Editing a minibinder against a fungal TUDOR domain protein

The target is the hypervirulence associated protein TUDOR domain-containing protein from leotiomyceta, or possibly one domain of it: MESSDEEYDQSPKFTFGDDAGRTWIGKKAERSKFRPFDKVYFTSPGTDIREGPYIVESVPETGKYTLMVKPGQTAKDGKIVEEQNLAQA

The starting binder has 89 residues and three helices: NNLASLAAYYARKADRFARRMRRFARRVSRRARSRRQKRRLLRRFFRRMFIRQGWMSSAREVDEWFEKREDDVIELFEDYLEEAEAAAQ

Backbone model:
């Protein structure tokens, strides 16, 4: 009943795949997929080259991130990257 | 390659750090009510853990890093406190 376990519990709640683990509808849905200290791989736009893993450093806007190699060492020259170019490591 | 190995090592340490921060939030959830209290508790936690895990060598270095990212890491801590409170209900 994998298709119904988390979705079934959400009769008034949302049923989005892996997102179905959310308990409080709306509170985390507007937040970014990743948080500081999450592990991610970065893929440059227009390529299939995956870089990383990197650590999420900050989330300046919903769905936008800066990355670090470690605390004190910024990755990608501190450039803001978009959520669609990140995958959980 | 040494760069790939180092990145994986740092990412694994960041994952451990995030788990400990979440556990810390559970331990102090009833006392972390004001932003000032959250900041104080979190700064002490960062000092202890960044030094213990070898990210930095002094409290001064940690404080400098923390000050630049205070809002981001307090927001993360607030997310963990919220998670802890929800789990306790």
């Amino acid at each position: 009943m994998e298709s119904s376990d988390e979705e079934y519990d959400q009769s008034p709640k949302f049923t989005f795949g892996d997102d179905a683990g959310r308990t409080w509808i709306g509170k985390k849905a507007e937040r970014s997929k990743f948080r500081p200290f999450d592990k991610v791989y970065f893929t440059s736009p227009g390529t299939d080259i995956r870089e990383g893993p990197y650590i999420v450093e900050s989330v300046p806007e919903t769905g936008k991130y800066t990355l670090m190699v470690k605390p004190g060492q910024t990755a990608k020259d501190g450039k803001i990257v978009e959520e669609q170019n990140l995958a959980q490591a | 390659n040494n760069l790939a190995s180092l990145a994986a090592y740092y990412a694994r340490k960041a994952d451990r750090f995030a788990r400990r921060m979440r556990r810390f939030a559970r331990r102090v959830s009833r006392r972390a009510r004001s932003r000032r209290q959250k900041r104080r508790l979190l700064r002490r936690f960062f000092r202890r853990m960044f030094i213990r895990q070898g990210w930095m060598s002094s409290a001064r270095e940690v404080d400098e890093w923390f000050e630049k990212r205070e809002d981001d890491v307090i927001e993360l801590f607030e997310d963990y406190l919220e998670e802890a409170e929800a789990a306790a209900q």

The site on the target combines nonpolar side chains, including F37, I55, M68 and P71, with charged ones such as K28, R35, K39 and E57. Binder residues F17, F46, F50 and W65 gather around target F37, while acidic residues on binder helix 3 pair with target K28 and R35. All structures here are computed predictions, and each outcome is a calculated assessment of the interface, with nothing measured. Below, residues belong to the binder unless marked as the target's.

Round 1 makes R12M/Y80R. R12, in helix 1, has no lasting contact, and Y80, in helix 3, grazes target R35. By the model, the variant is far less likely to bind than the start. It cannot be placed reliably on the target, and neither edit can be blamed alone.

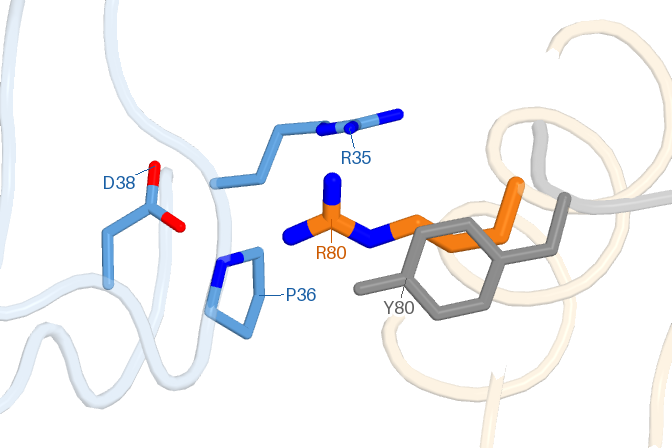
Y80R overlaid on the earlier pose near target R35, P36 and D38, with the old side chain gray, the new one orange and target residues blue. In every panel, a dashed line is a polar contact in that particular model; some don't hold up in repeat predictions, and the text doesn't count them.

Round 2 tries F17Y, adding a hydroxyl to a helix 1 ring that rests against target F37. Predicted binding becomes far less likely, and no dependable complex emerges. The hydroxyl may be hard to accommodate in a snug, nonpolar cluster.

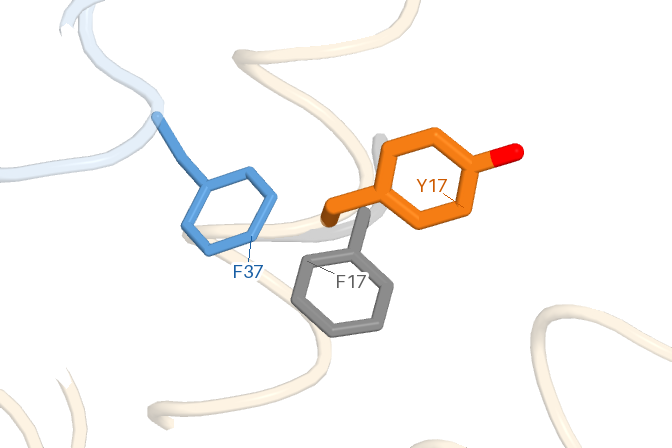
F17Y overlaid on the earlier pose beside target F37.

Round 3 makes A11L/E75Q. A11, in helix 1, lies against target K39 and P53, and E75, in helix 3, just reaches target R31. The model finds this design much less likely to bind and leaves its placement uncertain. Leucine may crowd a space suited to alanine, although the lost charge could also matter.

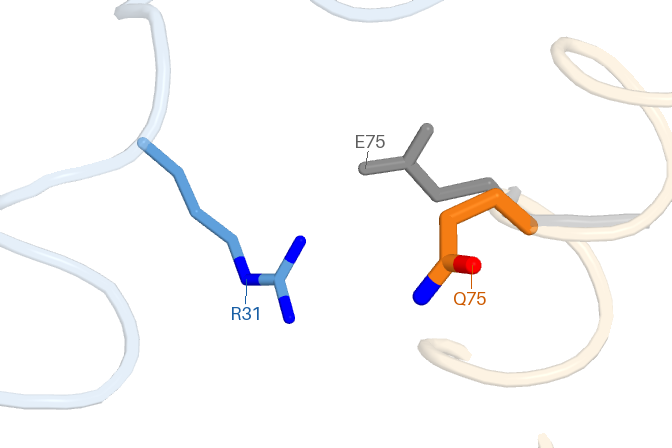
E75Q overlaid on the earlier pose beside target R31.

Round 4 introduces D71N, neutralizing a helix 3 residue with no regular partner on the target. The design is more likely to bind, by the model, and becomes the running best. N71 has no partner either, while target K28 trades a salt bridge with D79 for one with E75. The contacts do not clearly explain the gain.

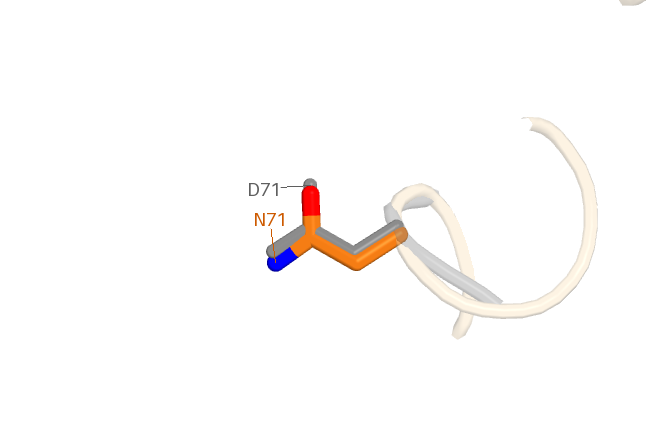
D71N, with the old binder overlaid on the new pose.

Round 5 tries L42I at a helix 2 position that does not engage the target. Binding is far less likely in the model. I42 stays out of contact, but the binder shifts: Y80 meets target R35, while W65, R69 and D72 lose their packing against target M68, E57 and S58, respectively. Branching nearer the backbone may disturb how the helices fit together.

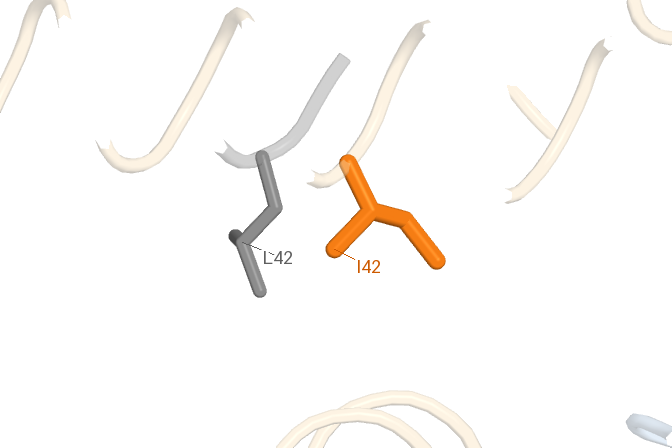
L42I, with no target residue near enough to draw.

Round 6 makes L76F, where helix 3 presses against target R35 and P36. The model rates the variant far less likely to bind and finds no convincing arrangement for it. A rigid ring is probably too bulky against this target loop.

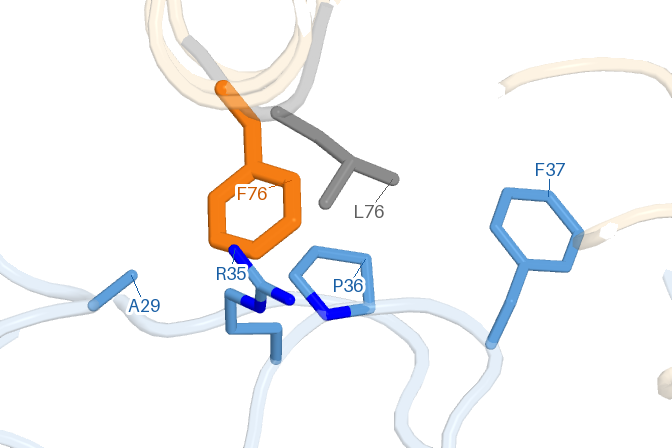
L76F overlaid on the earlier pose among target A29, R35, P36 and F37.

Round 7 introduces R69H in helix 3, replacing an arginine that lies along target E57 and forms a salt bridge with it. This design is predicted to be more likely to bind and takes over as the running best. H69 still touches target E57, without the bridge. As the binder moves, W55 reaches target F37 and E75 loses its bridge to target K28. The shorter side chain may allow a seating that outweighs the lost charge pairs.

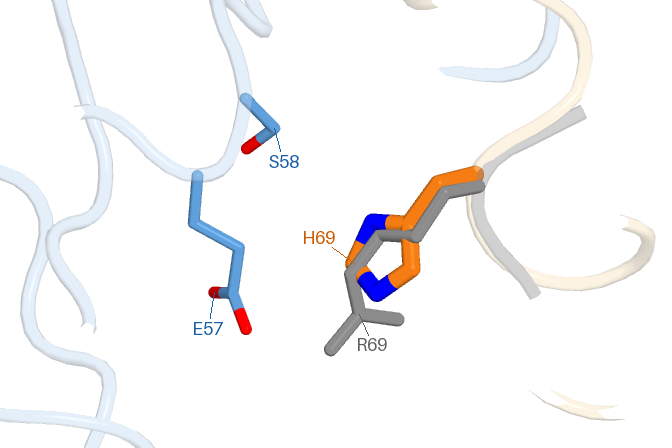
R69H beside target E57 and S58.

Round 8 tries F50W, enlarging a helix 2 ring that contacts target F37 and P71. By the model, the variant is less likely to bind. W50 keeps both partners and L76 gains target F37, but the shifted binder loses the W55 contact with target F37, a D15 salt bridge to target K39 and a D72 hydrogen bond to the backbone of target V59. The larger ring seems to pry other contacts apart.

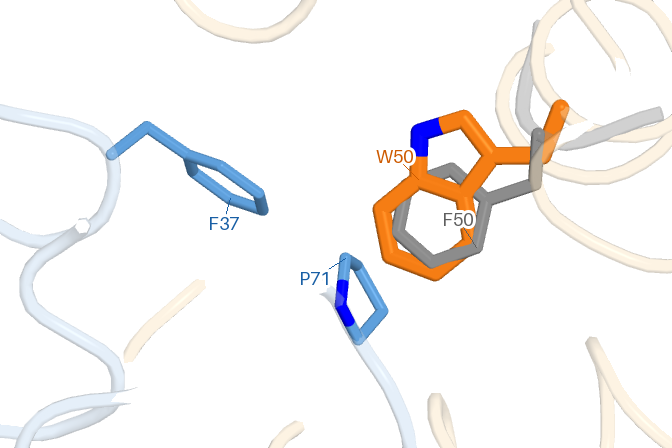
F50W beside target F37 and P71, with the old binder overlaid on the new pose.

Round 9 makes M56W in the loop after helix 2, where methionine touches target P71. The modelled likelihood of binding falls sharply. W56 rests on target P71 and hydrogen-bonds to its backbone, and H69 gains a hydrogen bond to target E57, but the binder moves and D72 loses its bond to target V59. The new bonds apparently do not repay the disturbance.

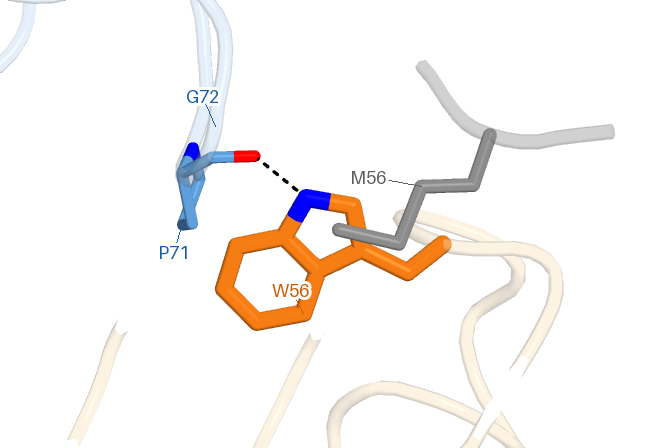
M56W beside target P71 and G72.

Round 10 applies F17W to the helix 1 phenylalanine that meets target F37. The result is far less likely to bind, by the model, and has no reliable placement. Since tyrosine fares similarly, this position probably has little room beyond a phenyl ring.

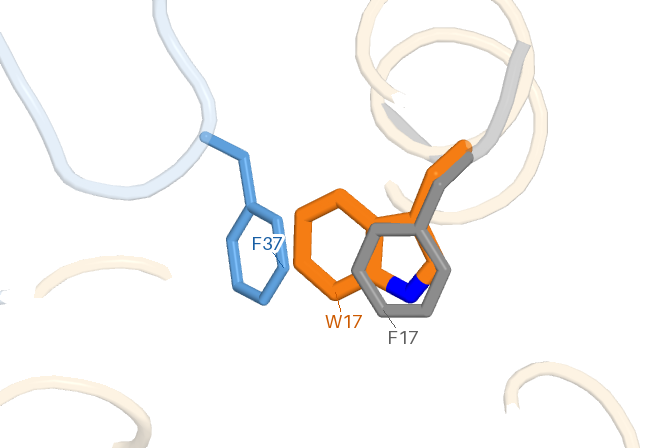
F17W overlaid on the earlier pose beside target F37.

Round 11 makes A18V/W65Y. A18, in helix 1, has no consistent contact, while W65, in helix 3, touches target F37, M68 and P71. The model judges the design more likely to bind, so both edits join the running best. V18 brushes target F37, and Y65 retains only target P71. In the adjusted pose, L76 reaches target F37, E78 meets target F16, and M56 leaves target P71. Redistributing bulk may improve the fit, but the credit cannot be divided between the edits.

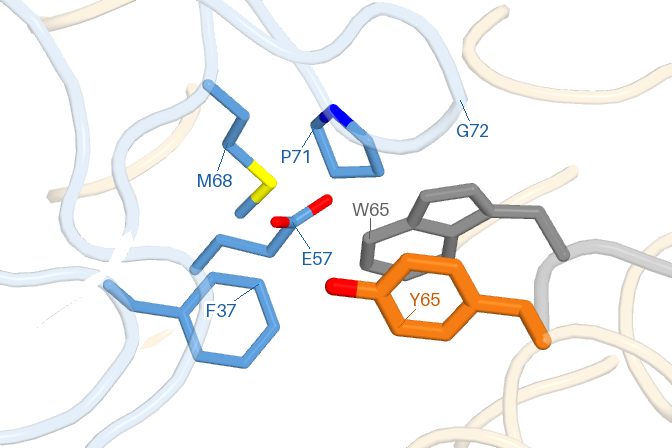
W65Y among target F37, E57, M68, P71 and G72.

Round 12 tries F46V/E83I. F46, in helix 2, sits against target F37, and E83, in helix 3, forms a salt bridge with target R35. Binding is predicted to be less likely. Neither new residue holds a contact, and D72 loses its bond to target V59, although the shift adds others, including V73 with target F37. Losing either the ring or the charge pair could be responsible.

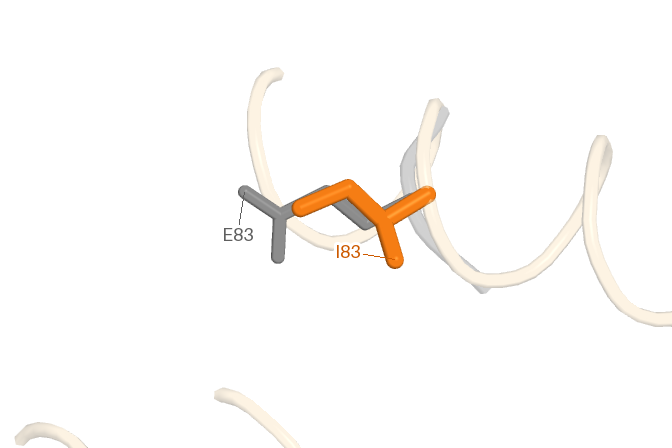
E83I, with the old binder overlaid on the new pose.

Round 13 makes F50L, replacing the ring that touches target F37 and P71. By the model, this variant is much less likely to bind. L50 reaches only target P71, which M56 also regains, and E78 parts from target F16. Leucine may be too small to span the phenylalanine's partners.

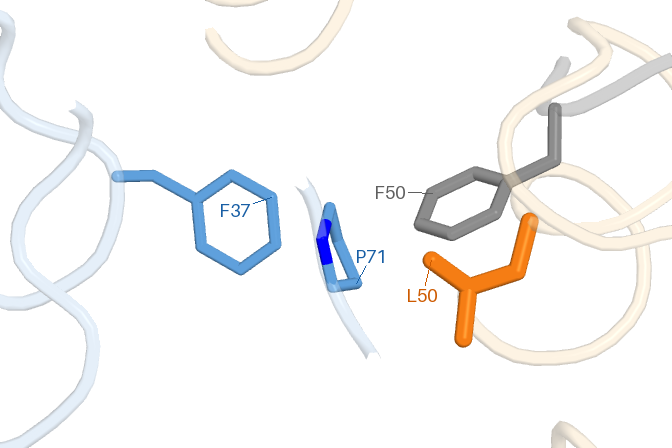
F50L beside target F37 and P71.

Round 14 introduces M49E at a helix 2 position with no persistent contact. The design is about as likely to bind in the model, and the running best stays. E49 also finds no partner, which may explain why the charge is tolerated, though W55 loses target K70.

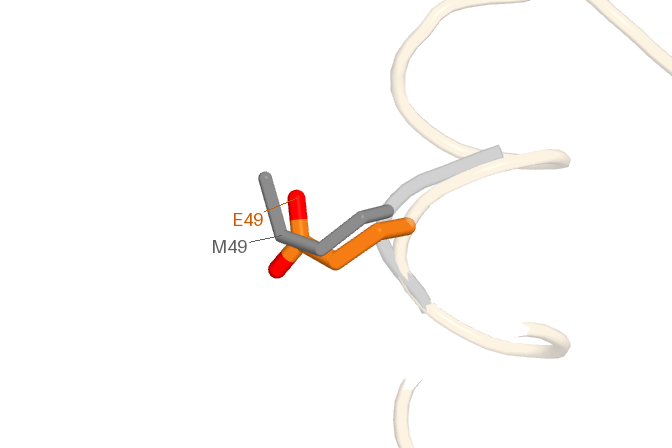
M49E, with no target residue near enough to draw.

Round 15 tries V28T, at a helix 1 valine clear of the target. The predicted likelihood of binding is essentially unchanged, and the edit is not kept. T28, similar in shape, remains out of contact. With a shift in pose, M56 regains target P71 while W55 and E78 lose target K70 and F16, respectively, changes that may roughly cancel.

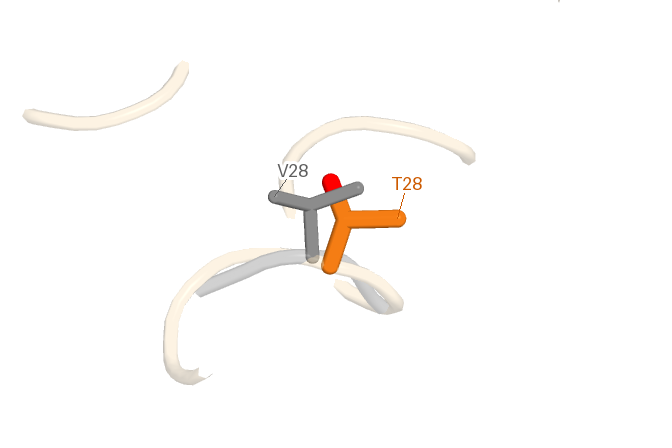
V28T, with the old binder overlaid on the new pose.

Round 16 makes F50M, putting a flexible chain where the ring meets target F37 and P71. The model considers it less likely to bind. M50 keeps only target P71, F46 also loses target F37, and D72 loses its bond to target V59, despite new contacts from W55, M56 and Y65. Together with tryptophan and leucine, this suggests that phenylalanine best reaches both partners without displacing the binder.

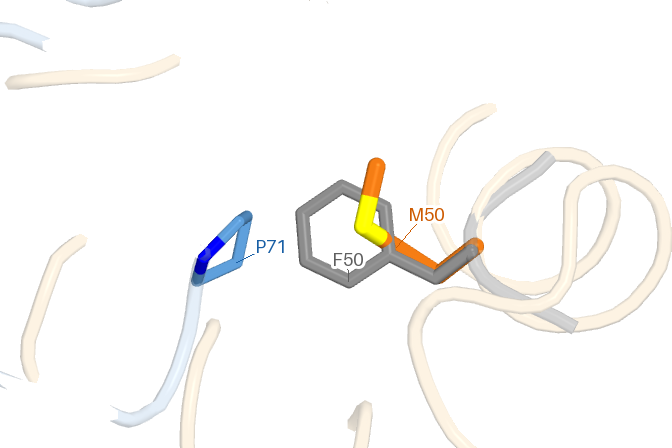
F50M beside target P71, with the old binder overlaid on the new pose.

Round 17 tries A7E/D72N. A7, in helix 1, touches target P53, while D72, in helix 3, lies against target S58 and hydrogen-bonds to the backbone of target V59. The variant is less likely to bind, by the model. Both new residues preserve those contacts, but the pose shifts, with M56 gaining target P71 and E78 losing target F16. Asparagine may accept a weaker hydrogen bond, or glutamate may suit the proline poorly; the contacts do not settle it.

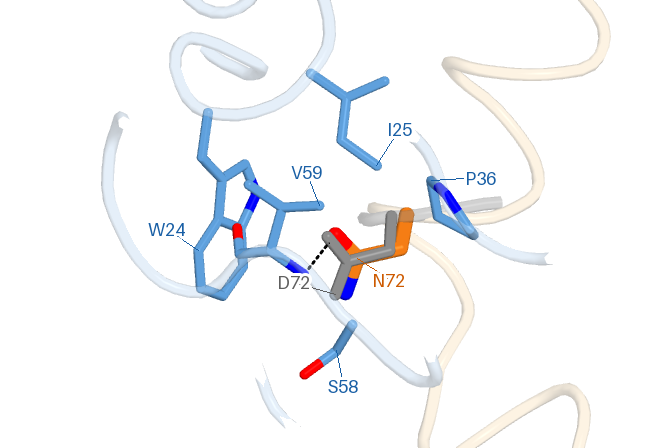
D72N among target W24, I25, P36, S58 and V59.

The overall best comes from round 11 and carries A18V/W65Y/R69H/D71N. By the model, it is far more likely to bind than the start, and its interface is predicted with confidence.

Its sequence is: NNLASLAAYYARKADRFVRRMRRFARRVSRRARSRRQKRRLLRRFFRRMFIRQGWMSSAREVDEYFEKHENDVIELFEDYLEEAEAAAQ

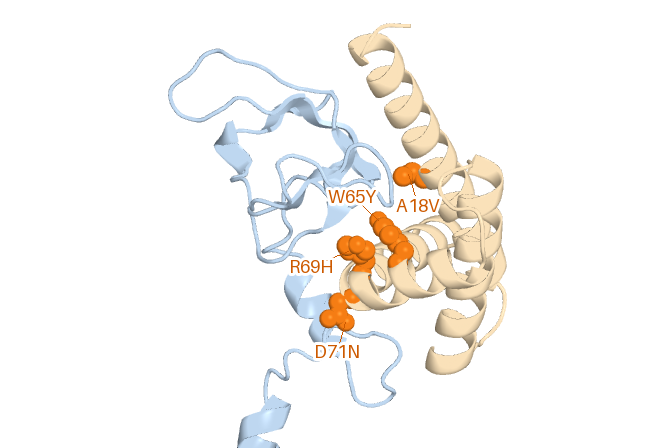
The final complex, with the target pale blue, the binder pale orange and side chains that differ from the start as orange spheres.

The predictions favor a closely fitted nonpolar cluster around target F37 and P71: phenylalanine at binder positions 17 and 50, probably also at 46, and leucine at 76. They prefer histidine to arginine at 69, facing target E57, and asparagine to aspartate at 71, while V18 and Y65 are supported only as a pair. Around this core, the best design sets D15 against target K39, D79 and E83 against target R35, and D72 against the backbone of target V59, though none of these acids is tested alone. The predictions discourage extra bulk at 17, 50, 56 and 76, loss of the ring at 50, and isoleucine at 42, even though that position lies away from the target.